User: The target is a DUF4116 domain-containing protein from Mycoplasmopsis cynos, possibly a single domain of it: MALIAVKQNGLAFEFIDDKLKSNSDVAIEAFKQNGLALQFASESLRNSVLTARYAIVNNPKAIEFTTKKVKKDPEIMCILAKLGTHQKNDPDKILEECEVASNS

The starting design is a 71-residue minibinder: SDEDDEDLEDLVIEIVLKGLVEGAGGSLEEAQRKALAAVERKVPPEHRERAERRVREIFEILAALAEAGNQ

Here is the predicted structure of the unmutated complex.
């Protein structure tokens, strides 16, 4: 139920069971639908590049709900830089390119 | 001091991030202009030259990152 609900409306993440708010699978699906759902995630998920990147690529304003660690992370900076261009950007391609670029 | 440098770096990062968010879907040059304008408003006068230089350095890195991983 929770996964179906957040896939249809990511902001439904606010109302799911609190123990699921730290579940990365549910959170990532919510963030893919609506990046601003990050505001309702646990501190651990908001401090995680692995999860926050899905929210940020969806909506760069989600950066406001992240921690200092995430804000300075090279992968996150890469995502924001690619979103700052004029090109239509496939979220999955951006995530892949920035993961590869940051692994050096 | 090290604490003052860290505080200025943190402020510069926030300024850059806001410029990127406000400039999303535009260009990195536009995001940079927004960030430099924010330095004028938010950074004390005695630190502005340093902050502007750091903003420009970060946007050079961002431009390189925007090209990274491209096929």
């Amino acid at each position: 139920m929770a996964l179906i609900a957040v896939k249809q409306n990511g902001l439904a993440f606010e109302f799911i069971d609190d123990k699921l708010k730290s579940n990365s699978d549910v959170a990532i699906e919510a963030f893919k639908q609506n990046g601003l759902a990050l505001q309702f995630a646990s501190e651990s998920l908001r401090n995680s590049v692995l999860t926050a990147r899905y929210a940020i690529v969806n909506n760069p304003k989600a950066i406001e709900f992240t921690t200092k660690k995430v804000k300075k992370d090279p992968e996150i900076m890469c995502i924001l830089a690619k979103l700052g261009t004029h090109q239509k950007n496939d979220p999955d391609k951006i995530l892949e390119e920035c993961e590869v670029a940051s692994n050096s | 001091s090290d604490e003052d440098d860290e505080d200025l770096e943190d402020l510069v990062i926030e300024i850059v991030l806001k410029g990127l968010v406000e400039g999303a879907g535009g260009s990195l040059e536009e995001a940079q202009r927004k960030a430099l304008a924010a330095v004028e408003r938010k950074v004390p006068p005695e630190h502005r030259e340093r902050a502007e230089r750091r903003v420009r350095e970060i946007f050079e890195i961002l431009a390189a990152l925007a090209e990274a991983g491209n096929q």

Where do they meet?

Advisor: Every structure and binding outcome here is a computational prediction, with nothing measured. The binder's first helix sets acidic residues against target K68, K71 and K72, and nonpolar ones against a surface including target P60, I63, M77 and L80. The following loop hydrogen-bonds to target L83, G84 and H86. Helix 2 touches target A81, and helix 3 lies along target M77, C78, A81 and K82. Each step makes substitutions in the template, meaning the best binder so far, and is compared with it.

User: Rate D2P, S27G and G69S together as positive, negative or null for affinity.

Advisor: D2, in helix 1, has no steady target contact, loop residue S27 bonds backbone to backbone with target G84, and G69, in helix 3, grazes target E97. Positive, by prediction, so all three enter the template. P2 remains uninvolved and G27 keeps the backbone bond. S69 rests against target E97 and hydrogen-bonds to it, while binder A68 and N70 lose their bonds to target K82. The new hydroxyl may help, but the substitutions' effects cannot be separated.

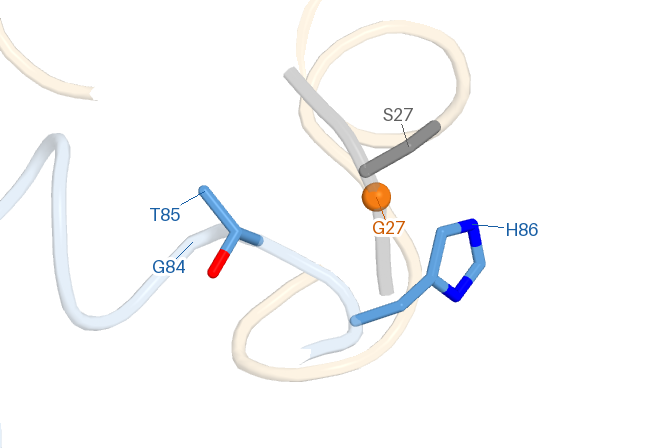
S27G beside target G84, T85 and H86, with the old side chain gray, the new residue orange and target residues blue. Each close-up shows one of several predicted models, with close polar atoms joined by dashes; the discussion ignores those that don't recur across predictions.

User: What would you expect from L17H?

Advisor: L17, in helix 1, nestles among target I63, K71 and M77. Expect much weaker binding; the template stays. Histidine still touches target I63 and K71 and bonds to the K71 backbone, but it loses target M77, as do binder I13 and L65. A polar ring probably suits this greasy patch poorly, even with an added hydrogen bond.

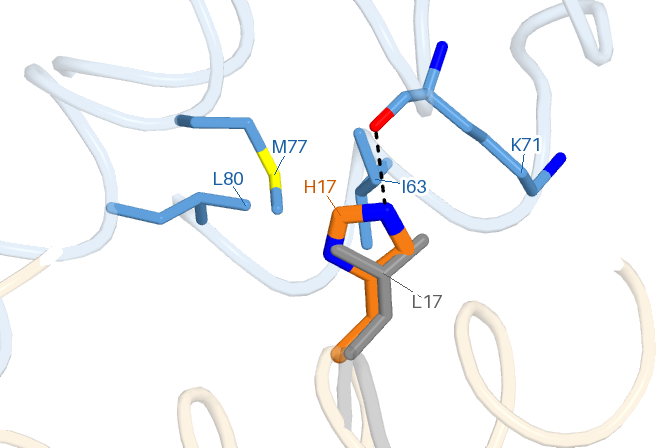
L17H with target I63, K71, M77 and L80.

User: Does L17F strengthen, weaken or preserve binding?

Advisor: This replaces the same leucine against target I63, K71 and M77. It weakens predicted binding greatly and is dropped. The ring reaches target L80 in place of M77, binder I13 also loses that methionine, and binder G25 shifts its hydrogen bond from target L83 to H86. Being hydrophobic is apparently not enough here: shape seems to matter too.

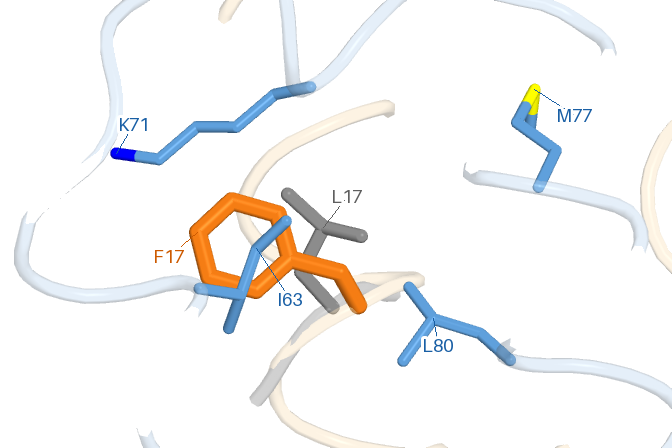
L17F with target I63, K71, M77 and L80.

User: For L17M, G23A and G25D together, which way does binding move?

Advisor: Besides the leucine on target I63, K71 and M77, this changes G23, which brushes target G84 from helix 1, and loop residue G25, whose backbone bonds to target L83. Sharply downward, in the prediction, so none is kept. M17 touches target M77 and L80 but leaves I63 and K71, while A23 and D25 hold no steady contact. Altered packing or the loss of glycine's backbone freedom could each be responsible.

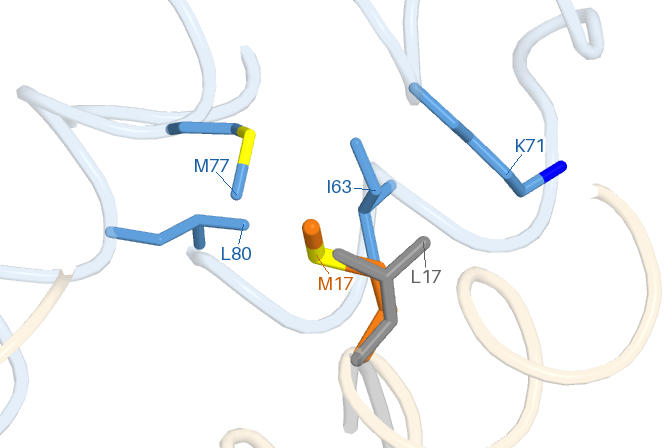
L17M with target I63, K71, M77 and L80.

User: Thinking about N70M. Worth it?

Advisor: N70, at the end of helix 3, only skims target E97. Not for binding; little change is expected, and the template keeps asparagine. Methionine settles against target E97, but a nonpolar contact with a charged residue at the rim presumably adds little.

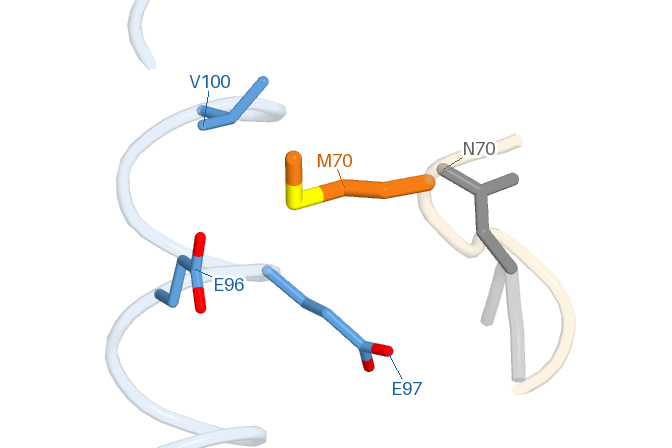
N70M near target E96, E97 and V100.

User: How do I13V, E14Y and Q71N rate together for affinity?

Advisor: In helix 1, I13 lies against target M77 and E14 forms a salt bridge with target K71. The terminal Q71 grazes target K93 and E97. Strongly negative, as modelled, leaving the template unchanged. V13 touches target K72 instead of M77, and neither Y14 nor N71 finds a steady partner. Losing both a charge pair and a nonpolar contact is a plausible cause, though no substitution can be singled out.

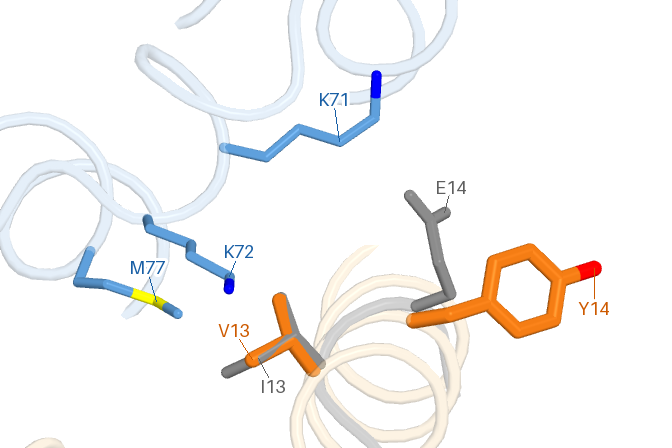
I13V and E14Y with target K71, K72 and M77.

User: What should I expect if D10I is applied?

Advisor: D10, in helix 1, forms salt bridges with target K68 and K72. Expect far weaker binding, so aspartate stays. The binder can no longer be placed on the target with confidence, which leaves no new contacts to describe. Isoleucine cannot pair with the lysines, suggesting that the negative charge helps anchor this helix.

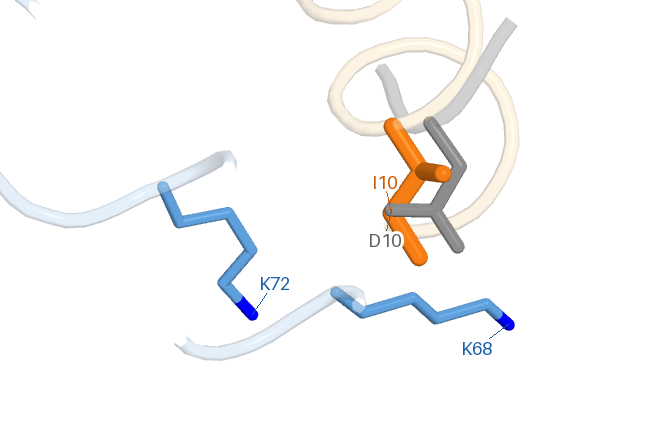
D10I with target K68 and K72.

User: What is your best estimate for E14D, L28Y and Q71K?

Advisor: E14 pairs with target K71, L28 in helix 2 touches target G84 and bonds to its backbone, and Q71 brushes target K93 and E97. The set weakens computed binding greatly and is discarded. D14 hardly reaches target K71, Y28 lies against target A81 and T85, and the binder's new K71 has no steady contact. Binder G25 loses target L83, and binder L65 loses target M77 and C78. Aspartate may be too short, tyrosine too bulky, or both.

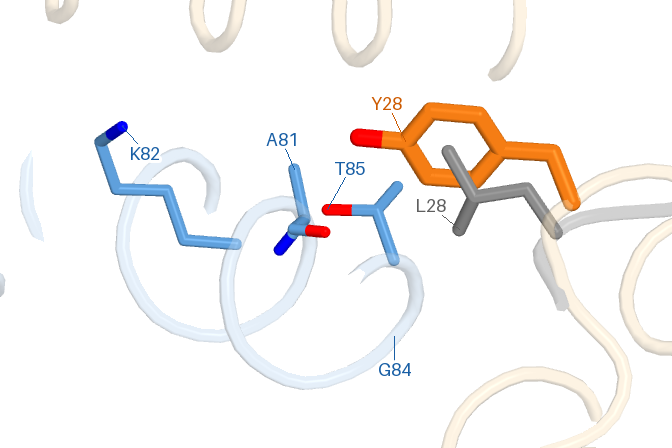
L28Y with target A81, K82, G84 and T85.

User: For V21L, indicate the direction of any change.

Advisor: V21, in helix 1, sits against target P60 and K61. Downward: predicted binding deteriorates greatly, and valine is retained. Leucine touches the same residues, but contacts shift elsewhere. Despite some new ones, binder G25 loses its bond to target L83, and binder L28 and L65 lose packing against target G84 and M77, respectively. The larger side chain probably nudges the whole binder out of its seat.

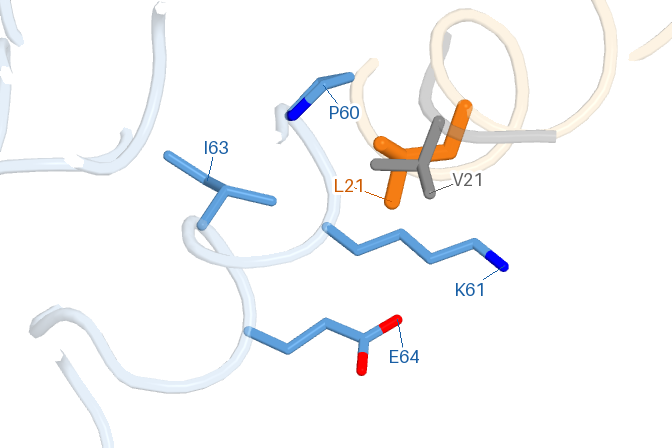
V21L with target P60, K61, I63 and E64.

User: Is L28D worth making?

Advisor: L28 meets target G84 through both packing and a backbone bond. Probably not; binding is predicted to fall steeply, so the template stands. Aspartate merely grazes target T85. Binder G25, L65 and A66 lose target L83, M77 and A81, respectively, although helix 3 picks up other contacts. Together with the tyrosine variant, this suggests that a medium-sized nonpolar residue here helps seat both the loop and helix 3.

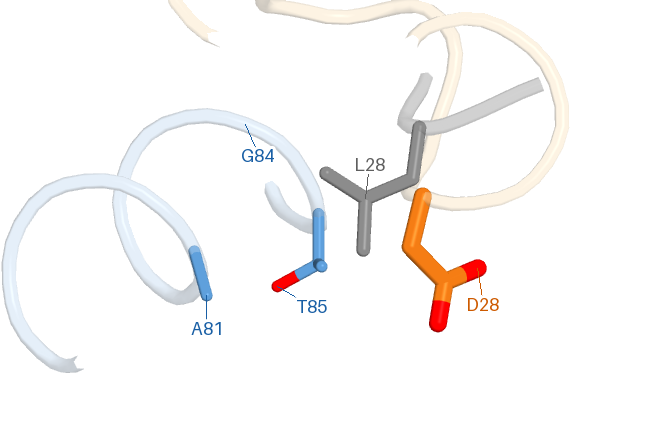
L28D with target A81, G84 and T85.

User: Is L65M positive, negative or null?

Advisor: L65, in helix 3, rests on target M77 and C78. Positive for predicted affinity, and M65 joins the template. Methionine keeps both contacts and also reaches target P74. Its longer, unbranched side chain probably follows this nonpolar surface more closely.

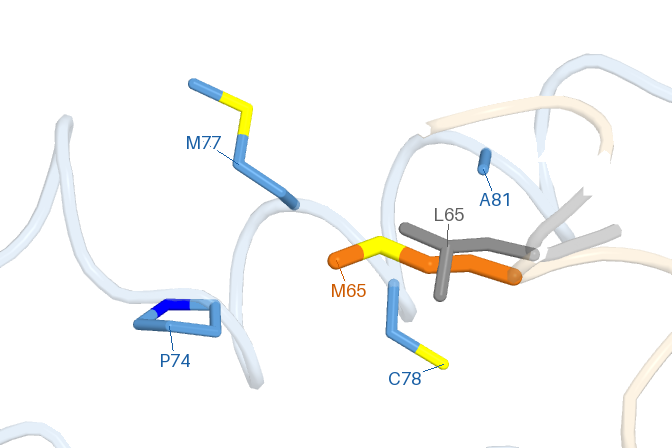
L65M with target P74, M77, C78 and A81.

User: What would you expect with I13Y?

Advisor: I13 leans on target M77. Expect weaker binding, so isoleucine remains. Tyrosine lies against target K72 instead, as valine does in the earlier combination. Isoleucine's size and shape seem better matched to the space beside the target's methionine.

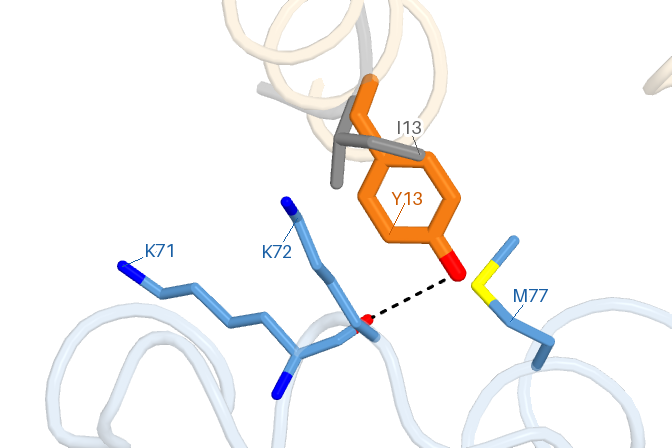
I13Y with target K71, K72 and M77.

User: Would D4E strengthen, weaken or preserve binding?

Advisor: D4, early in helix 1, has no steady contact with the target. Preserves it, by this prediction, and the template is unchanged. Glutamate finds no partner either, so keeping the charge while lengthening the side chain probably matters little here.

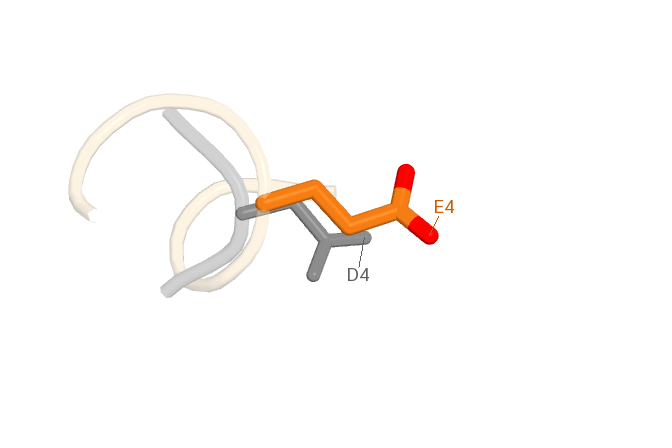
D4E, with no target residue near enough to draw.

User: Which direction does binding take with E14R, M65Y and A66R?

Advisor: E14 pairs with target K71, and M65 covers target P74, M77 and C78. Its helix 3 neighbour A66 touches target A81 and bonds through its backbone to target K82. Steeply downward, as computed, and none is carried forward. No reliable bound arrangement emerges. Arginines near the target's lysines could be repelled, and the larger residues could crowd helix 3, but their individual roles are unresolved.

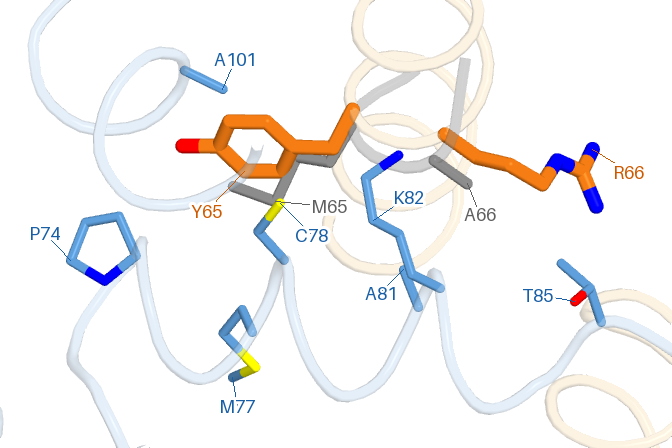
M65Y and A66R with target P74, M77, C78, A81, K82, T85 and A101.

User: Considering G26Q. Worth it?

Advisor: G26, in the loop, hydrogen-bonds through its backbone to target H86. Probably, yes. A gain in binding is predicted, and Q26 enters the template. Glutamine keeps that same bond and adds no steady contact, so the contacts do not explain the gain.

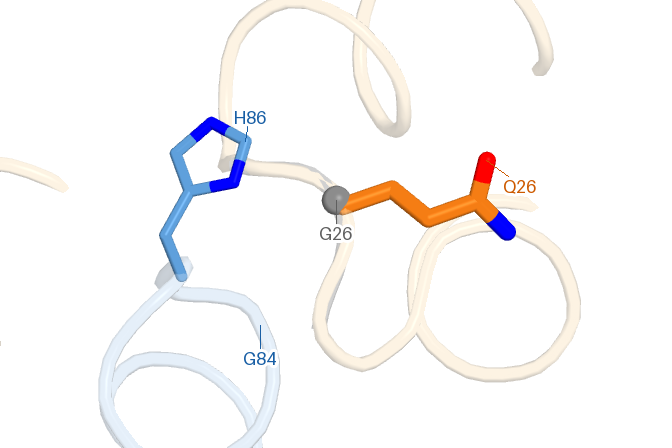
G26Q with target G84 and H86.

User: Rate I13Y on this updated template.

Advisor: I13 still lies against target M77. Negative for predicted affinity, so it is not adopted. This time tyrosine touches target K71, K72 and M77 and bonds to the K71 backbone. However, binder D10, E14 and L17 lose their packing against target K68, K71 and M77, respectively. The large ring appears to win its own contacts at its neighbours' expense.

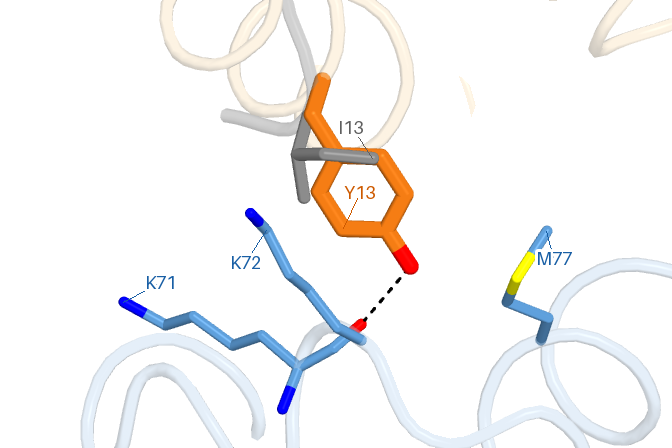
I13Y on the updated template, with target K71, K72 and M77.

User: What would you expect if A31I were applied?

Advisor: A31, in helix 2, makes no steady target contact. Expect weaker binding; alanine stays. Isoleucine does not engage the target either, yet helix 1 changes its contacts. Binder I13 and L20 gain some, while binder E14, L17 and V21 lose packing against target K71, M77 and K61, respectively. Extra bulk may alter how the binder's helices sit together.

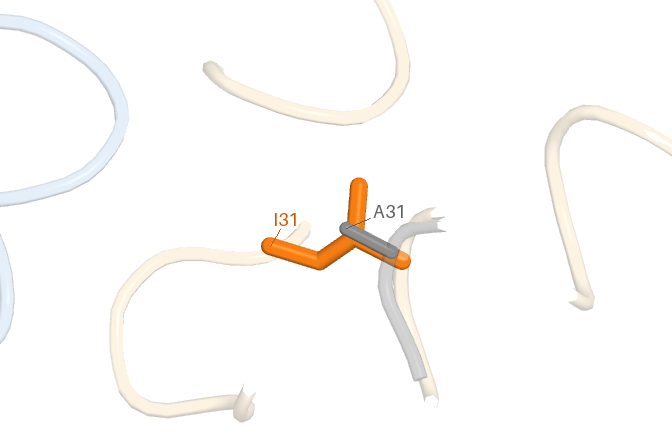
A31I, with the old binder laid onto the new pose and no target residue near enough to draw.

User: Which design comes out best overall?

Advisor: The one carrying D2P, G26Q, S27G, L65M and G69S. It is predicted to bind far better than the start, with a confidently modelled interface: SPEDDEDLEDLVIEIVLKGLVEGAGQGLEEAQRKALAAVERKVPPEHRERAERRVREIFEILAAMAEASNQ

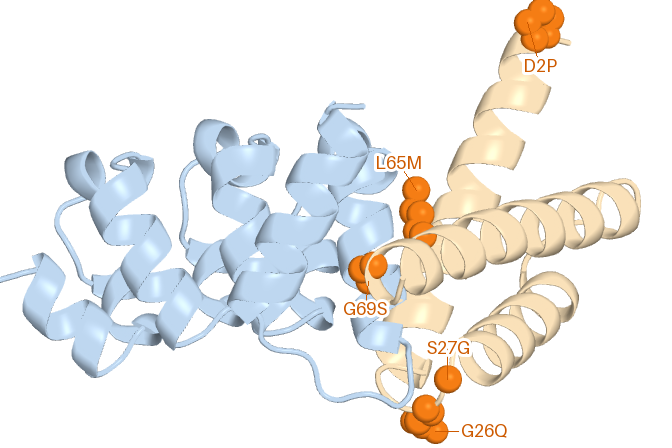
The whole final complex, with the target pale blue, the binder pale orange and side chains that differ from the start as orange spheres.

User: What does this target want from a binder?

Advisor: The predictions favor acidic side chains facing the target's lysines: binder D10 against target K68 and K72, and binder E14 against target K71, though E14 is only ever changed alongside other residues. Next to these, they favor closely fitted aliphatic residues. Binder I13, L17 and V21 cover target P60, K61, I63 and M77. Binder L20 and L62 also contribute contacts but are never varied.

The binder's loop at positions 25 to 27 holds target L83, G84 and H86 through its backbone, with glutamine preferred over glycine at 26 and leucine favored just beyond, at 28. In helix 3, the best model has flexible M65 across target P74, M77 and C78, small A66 against target A81, and S69 hydrogen-bonding to target K82 and E97.

The predictions argue against removing the binder's acids at 10 and 14, putting rings at 13 or 17, enlarging 21 or 31, or placing aspartate at 28. Arginines facing the target's lysines also look risky. A new contact is best judged by what happens around it, since several variants gain one while loosening the packing on target M77, and are predicted to bind less well.